# Redesigning a minibinder against a Ralstonia transcription regulator

The target is a transcription regulator protein from Ralstonia, possibly a single domain of it.

Target sequence: MRPRAAMSRRNFTRRFKEWTGTTVGQWLLGQGLAHVQRMLETTRLPIDVIAQHAGLGSAVSLRRHVSRAYHTSPSAYRALFAQT

Starting binder: PDLSEIEALFEEIYRSGSEEAAERLRDLIARKGRAVIASGDEAEYRRFRDEVVSLLDRYYRRAYRSGTENGRRAQDRFDRVEDVIMEVFFLHE

Co-folded model of the target and the binder:
């Protein structure tokens, strides 16, 4: 009873990086940040709701990632796009 | 740090949209945040940061759900409070 096409987690992680140029963890973070970016630009949803929808776990985590990626607050980022 | 004054100011902003209360809240968060950072107590820093963020998010959600003019004013005030939270706790981590 061996899973068909199954890989170990370590082997999958190595092959993912070979094919994509990034780790699974960093790719998932990039997808979550893209969701945050879209939601900040197109909605007025509360930040903790956005964090849940983007799969970032918590509003603290969202704020840390937005700070690192954009060097600003979510509300300040949102304000830049409210004028366009 | 004790959060009771911070929570009372969040409540006042939620109820009235007061810019004066918002300015006091921004100053209070900055003062208490810088004090806990200067203390070097990492566990207290994380507790204070997480609790202040939790308060911001709960009150922002209440203001968002209210659908009222005072709620929309409160959201605008909370955006400026978020800027201070980010500056104190996140932009130099």
């Amino acid at each position: 009873m061996r899973p068909r096409a199954a890989m170990s987690r370590r082997n999958f992680t190595r092959r993912f990086k070979e094919w994509t140029g990034t780790t699974v963890g960093q790719w998932l973070l990039g997808q979550g940040l893209a969701h945050v970016q879209r939601m900040l630009e197109t909605t007025r949803l509360p930040i903790d709701v956005i964090a849940q929808h983007a799969g970032l776990g918590s509003a603290v985590s969202l704020r840390r990632h937005v700070s690192r990626a954009y060097h600003t607050s979510p509300s300040a980022y949102r304000a830049l796009f409210a004028q366009t | 740090p004790d959060l009771s004054e911070i929570e009372a100011l969040f409540e006042e902003i939620y109820r009235s949209g007061s810019e004066e209360a918002a300015e006091r809240l921004r100053d209070l968060i900055a003062r208490k945040g810088r004090a806990v950072i200067a203390s070097g107590d990492e566990a207290e820093y994380r507790r204070f940061r997480d609790e202040v963020v939790s308060l911001l998010d709960r009150y922002y959600r209440r203001a968002y759900r209210s659908g009222t003019e005072n709620g929309r004013r409160a959201q605008d005030r909370f955006d400026r409070v978020e800027d201070v939270i980010m500056e104190v706790f996140f932009l130099h981590e």

All structures here are computer models, and every effect on binding is predicted from them rather than measured.

## Trial 1

What does R49D, a charge reversal in the binder's helix 3, do to the starting design?

Prediction: It is predicted to be severely damaging. Binder Arg49 sits near the target's Arg64, so an aspartate might be expected to turn repulsion into attraction. Yet the variant cannot be placed reliably on the target, a result the contacts do not explain.

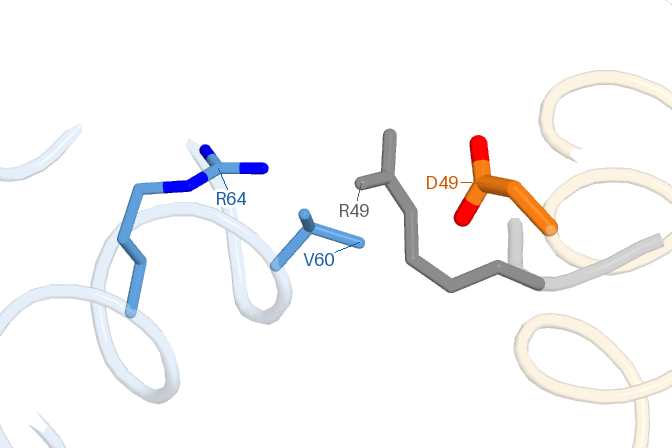
R49D overlaid on the earlier pose, with the old side chain gray, the new one orange and target Val60 and Arg64 blue. Only one of the repeated predictions is pictured each time, with dashes for its possible hydrogen bonds; the discussion ignores those that don't recur across predictions.

## Trial 2

How does Y64R+E82D, spanning helices 3 and 4, compare with the starting design?

Prediction: The pair is predicted to be damaging. Binder Tyr64 rests against target Arg44 and Pro46, while binder Glu82 forms a salt bridge with target Arg63 and hydrogen bonds with target Ser75. The new binding mode is uncertain, but arginine may repel target Arg44, and aspartate has less reach than glutamate.

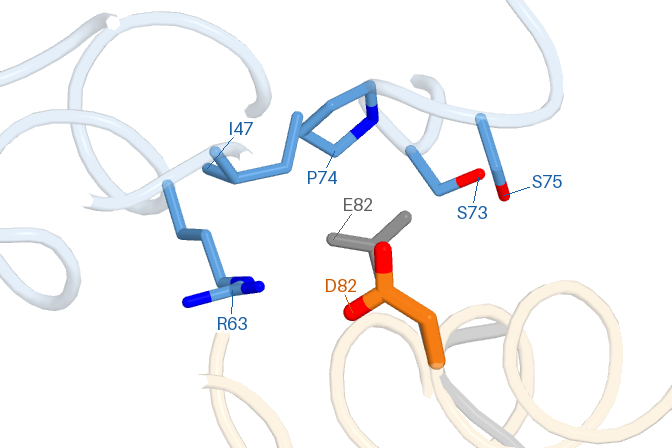
E82D overlaid on the earlier pose, near target Arg63, Pro74 and Ser75.

## Trial 3

What if Y60E replaces a helix 3 ring with an acid?

Prediction: This change is predicted to be tolerated, with no real gain, so the starting design remains the current lead. Binder Tyr60 lies against target Pro46, whereas the glutamate forms a salt bridge with target Arg63. One interaction may roughly pay for the other.

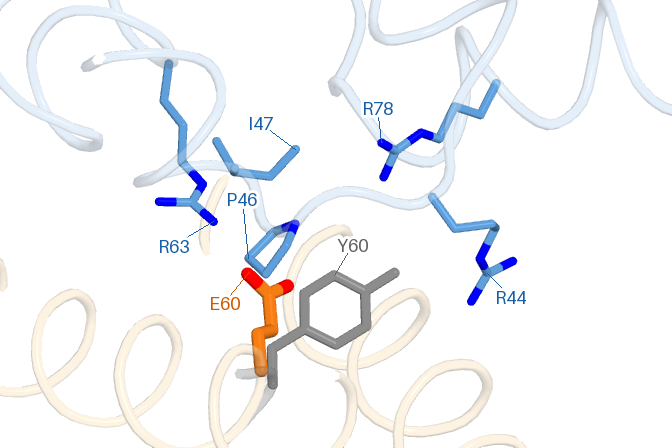
Y60E with target Arg44, Pro46 and Arg63.

## Trial 4

What follows from D79L+M86Q in helix 4?

Prediction: Together they are predicted to be highly damaging. Binder Asp79 touches target Ser75, and binder Met86 nestles among target Arg63, Ser67, Ser73 and Pro74. No dependable complex emerges. Leucine may suit the polar serine poorly, or glutamine may be a poor substitute for methionine's nonpolar packing.

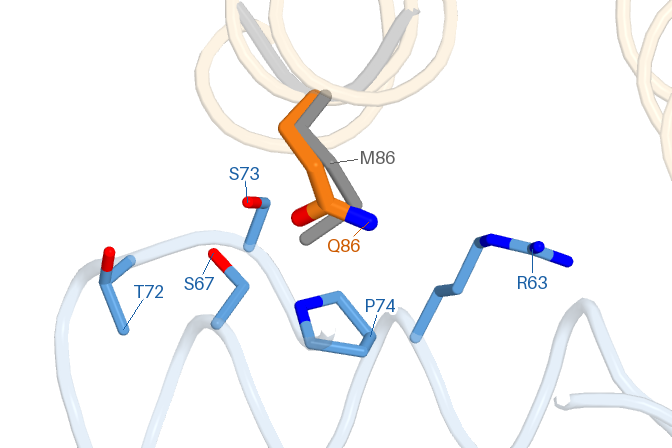
M86Q superimposed on the earlier pose, among target Arg63, Ser67, Ser73 and Pro74.

## Trial 5

How does the binder fare with M86I+F90S, both in helix 4?

Prediction: The result is predicted to be strongly damaging. Binder Phe90 covers target Val60, Arg63 and Arg64, one helical turn from binder Met86. Serine removes that broad ring, and isoleucine replaces a flexible chain with a branched one. Lost packing is a plausible cause, though the variant's placement is too uncertain to confirm it.

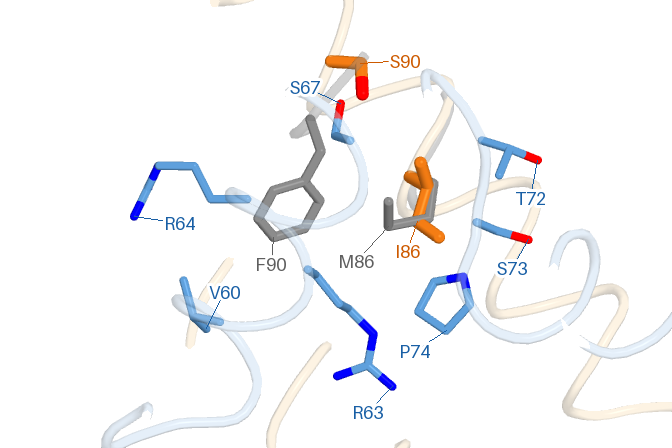
M86I+F90S overlaid on the earlier pose, with target Val60, Arg63, Arg64 and Ser67.

## Trial 6

What is the effect of D83H+L91S on the same helix?

Prediction: These changes are predicted to be very damaging. In the current lead, Asp83 hydrogen-bonds to target Ser73 and Ser75, and Leu91 leans on target Ser67, His71 and Thr72. The variant has no convincing bound arrangement, perhaps because either change, or both, disturbs the hold on this target loop.

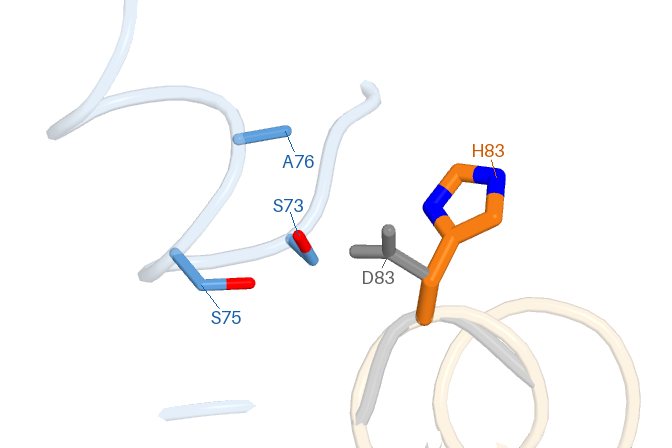
D83H set on the earlier pose, beside target Ser73, Ser75 and Ala76.

## Trial 7

What if Y60W puts a larger ring in helix 3?

Prediction: Y60W is predicted to be advantageous, and the variant becomes the current lead. Binder Trp60 keeps tyrosine's contact with target Pro46 and also reaches target Arg44. The broader indole probably covers more of this surface. Elsewhere, binder Glu82 gains packing against target Arg63 and Ser73, while binder Asp83 loses its hydrogen bond to target Ser75.

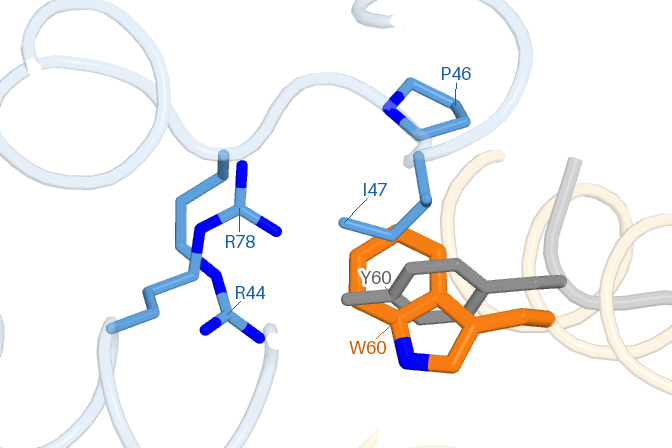
Y60W with target Arg44, Pro46 and Ile47.

## Trial 8

What does E82D do alone, shortening an acid in helix 4?

Prediction: It is predicted to be damaging and is not kept. Binder Asp82 retains the salt bridge to target Arg63 and the hydrogen bonds to target Ser75. However, it rests on that serine instead of target Arg63, Ser73 and Pro74, suggesting that glutamate's extra carbon provides useful packing in this setting.

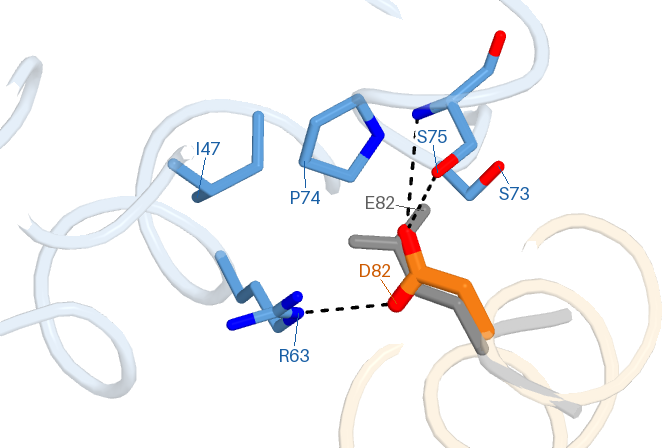
E82D with target Arg63, Ser73, Pro74 and Ser75.

## Trial 9

What happens when Q75E+D79A moves a negative charge along helix 4?

Prediction: The combination is predicted to be advantageous, and both changes join Y60W in the current lead. Binder Gln75 only grazes target Arg44, but glutamate forms a salt bridge with it. Binder Ala79 gives up most of aspartate's contact with target Ser75. The new charge pair is a plausible source of the gain, although neither change is tested alone.

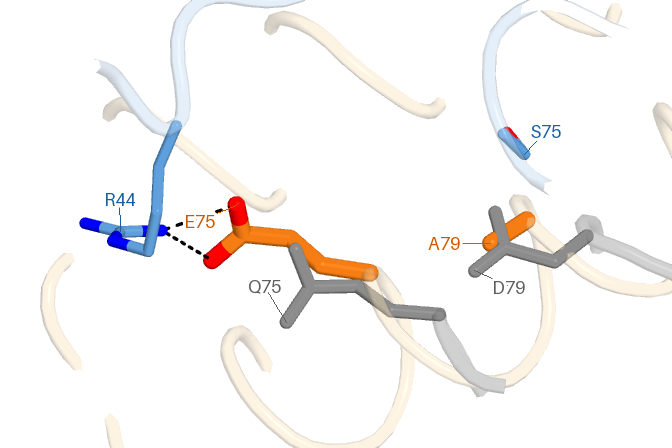
Q75E+D79A with target Arg44 and Ser75.

## Trial 10

How do the neighboring helix 4 changes E82D+D83N fare?

Prediction: They are predicted to be severely damaging. Binder Glu82 engages target Arg63, Pro74 and Ser75, and binder Asp83 hydrogen-bonds to target Ser73. Shortening one acid and neutralizing the other may unsettle this polar network, but there is no trustworthy model of the new contacts.

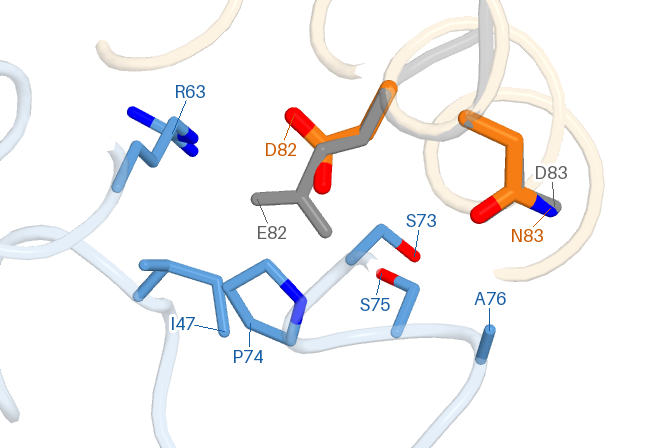
E82D+D83N overlaid on the earlier pose, near target Arg63, Ser73 and Ser75.

## Trial 11

What comes of A79D+E82D, which places two aspartates in helix 4?

Prediction: This pairing is predicted to be highly damaging. Binder Asp79 hydrogen-bonds to target Ser75, which alanine hardly reaches. Binder Asp82 keeps the salt bridge to target Arg63 but loses glutamate's packing and its bond to the backbone of target Ser75. The bridge from binder Glu75 to target Arg44 also disappears, which may add to the cost.

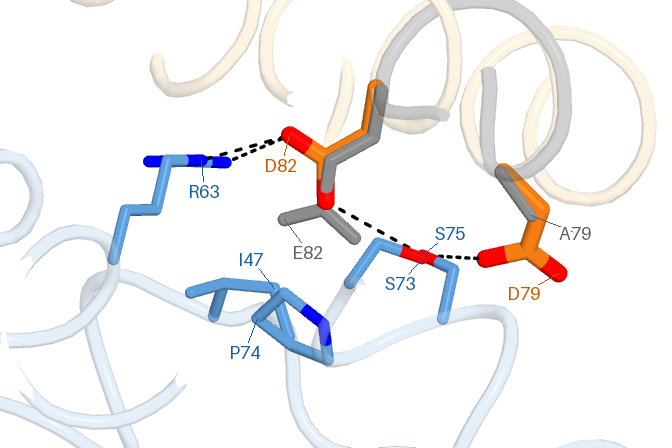
A79D+E82D with target Arg63, Pro74 and Ser75.

## Trial 12

What if D50F+V53Y adds two aromatic rings to helix 3?

Prediction: The added rings are predicted to be strongly damaging. Binder Val53 sits against target Val60, which binder Asp50 only brushes. The variant finds no clear position on the target, possibly because there is too little room for so much bulk.

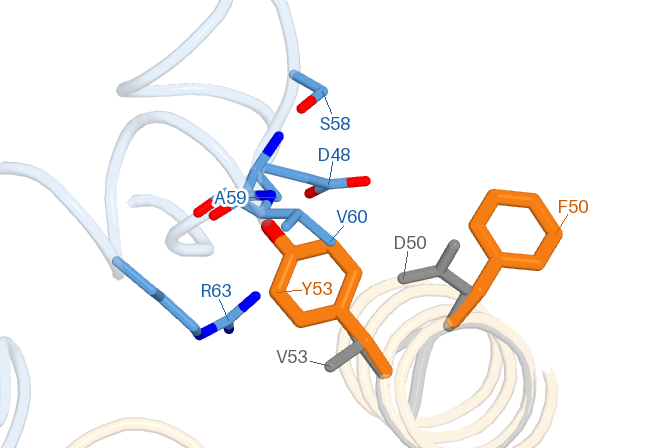
D50F+V53Y superimposed on the earlier pose, near target Ala59, Val60 and Arg63.

## Trial 13

How does the current lead respond to R61N+Y64E in helix 3?

Prediction: The effect is predicted to be very damaging. Binder Arg61 pairs with target Asp48, and binder Tyr64 lies across target Arg44, Leu45 and Pro46. Asparagine cannot supply the positive charge, nor glutamate the aromatic face. Either loss could explain why no reliable complex is modelled.

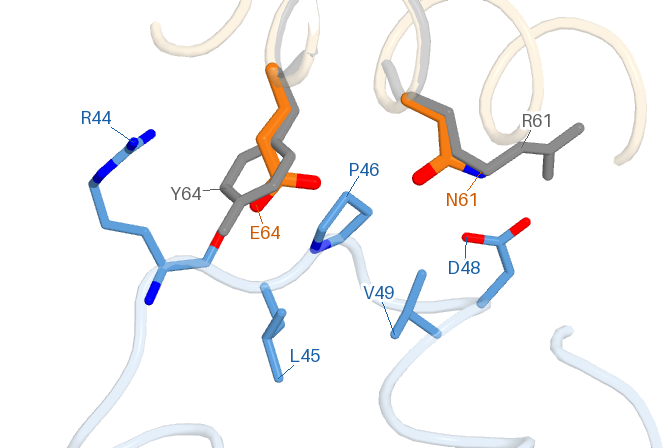
R61N+Y64E overlaid on the earlier pose, with target Arg44, Leu45, Pro46 and Asp48.

## Trial 14

What does D57Y+W60V do in the same helix?

Prediction: It is predicted to be severely damaging. Binder Asp57 forms a salt bridge with target Arg63, despite lying near target Asp48, and binder Trp60 covers target Pro46 and Ile47. Removing both acid and indole probably outweighs any relief from repulsion, though the new arrangement is uncertain.

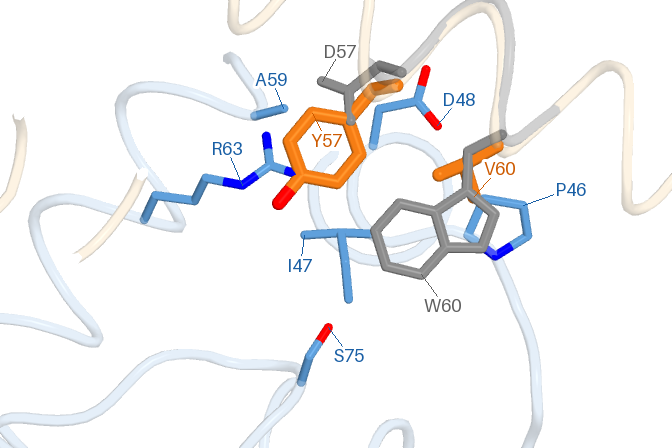
D57Y+W60V set on the earlier pose, near target Pro46, Ile47, Asp48 and Arg63.

## Trial 15

What if E82D+E93D shortens acids in helix 4 and at the binder's C terminus?

Prediction: The pair is predicted to be tolerated, about level with the current lead, which stays. Binder Asp82 keeps only the salt bridge to target Arg63, and binder Asp93 loses glutamate's bridge to target Arg64. Binder Arg61 gains contact with target Val49, but the contacts do not readily explain why the losses cost so little.

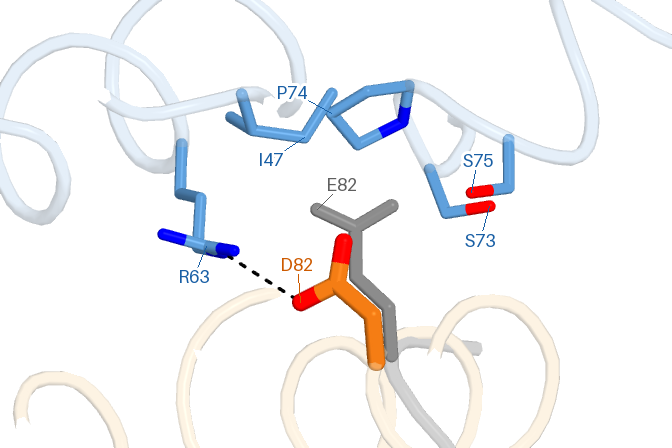
E82D with target Arg63, Ser73, Pro74 and Ser75.

## Trial 16

How does L56F+E75Q, spanning helices 3 and 4, turn out?

Prediction: These changes are predicted to be highly damaging. Binder position 56 scarcely meets target Arg63 with either side chain. At binder position 75, the salt bridge to target Arg44 becomes a hydrogen bond, although binder Asp76 now pairs with that arginine. Binder Trp60 also leaves target Ile47, so the cause could be the lost charge or packing shifted by the new ring.

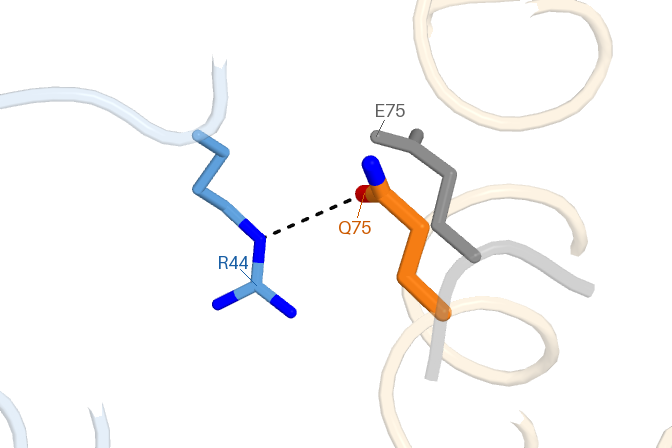
E75Q with target Arg44.

## Trial 17

What happens when W60Q swaps the helix 3 indole for an amide?

Prediction: On its own, this change is predicted to be strongly damaging. Binder Gln60 hydrogen-bonds to target Arg63 but gives up tryptophan's packing against target Pro46 and Ile47. A neutral hydrogen bond apparently cannot replace that nonpolar coverage, even though a charged glutamate earlier matched the smaller tyrosine.

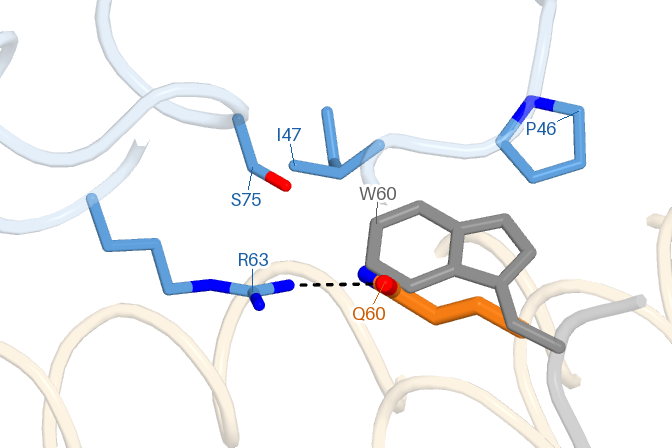
W60Q with target Pro46, Ile47 and Arg63.

## Trial 18

What does R49D do in helix 3 of the current lead?

Prediction: As in the starting design, it is predicted to be severely damaging. Binder Arg49 still lies near the like-charged target Arg64, and the aspartate variant again lacks a dependable placement. The contacts offer no explanation.

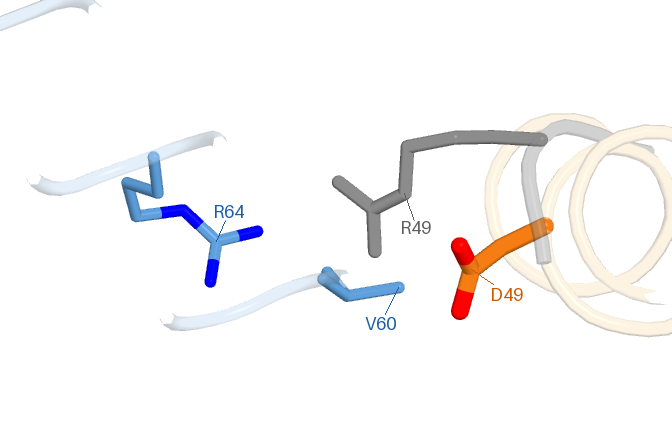
R49D overlaid on the earlier pose, beside target Val60 and Arg64.

## Trial 19

What results from E82D+M86Y, one turn apart in helix 4?

Prediction: The pair is predicted to be advantageous and enters the current lead. Binder Tyr86 gives up methionine's contacts with target Arg63 and Pro74, reaches target His71 and Thr72, and hydrogen-bonds to that histidine's backbone. Binder Leu91 loses its contacts there, while binder Asp82 keeps the polar links to target Arg63 and Ser75. Tyrosine may suit this loop, but it is never tested alone, so the gain belongs to the pair.

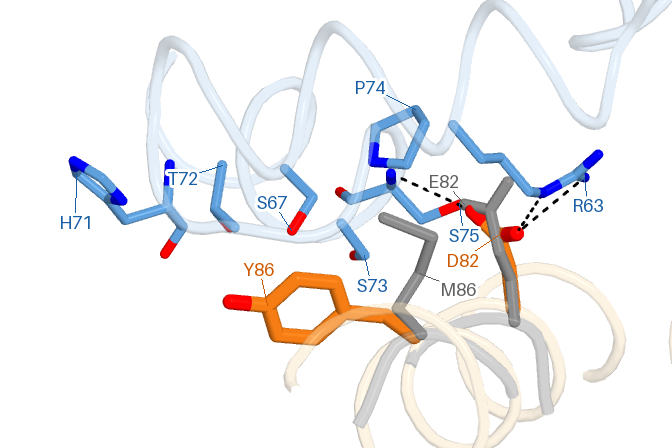
E82D+M86Y with target Arg63, Ser67, His71, Thr72 and Ser75.

## Which design comes out best?

The best design carries Y60W+Q75E+D79A+E82D+M86Y. It is predicted to bind far better than the starting design, and its interface is modelled with confidence.

Final binder: PDLSEIEALFEEIYRSGSEEAAERLRDLIARKGRAVIASGDEAEYRRFRDEVVSLLDRYWRRAYRSGTENGRRAEDRFARVDDVIYEVFFLHE

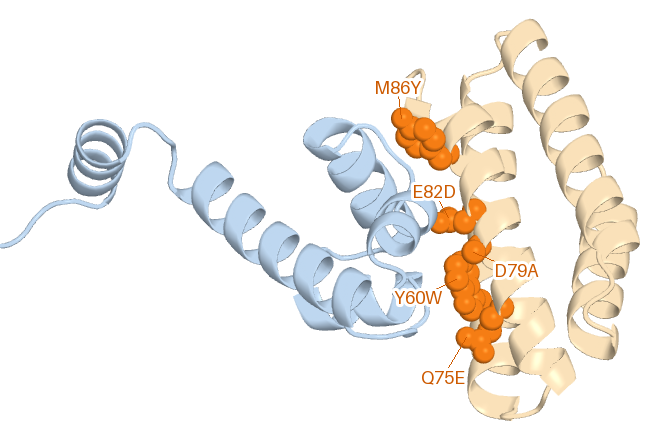
The whole final complex, with the target pale blue, the binder pale orange and side chains that differ from the start as orange spheres.

## What does this target want from a binder?

The predictions favor aromatic cover over the target's stretch from Arg44 to Ile47, supplied by binder Trp60 and Tyr64. Tryptophan has the clearest support from single changes. Around this patch they favor complementary charges: binder Glu75 for target Arg44, binder Arg61 for target Asp48, and acids at binder positions 57 and 82 for target Arg63.

Along helix 4, the favored design has a small Ala79, a hydrogen-bonding Asp83, Tyr86 against the target's His71 loop, and Phe90 over target Val60, Arg63 and Arg64. The preferred acid at binder position 82 depends on context: glutamate wins the direct comparison beside Met86, while aspartate does well with Tyr86. Most of these preferences rest on paired changes and are therefore less certain.

The predictions argue against aspartate at binder position 49, glutamine at 60, and bulky rings at 50 and 53 together. They also disfavor combinations that trade the binder's large packing residues at 64, 86 or 90 for small or strongly polar ones.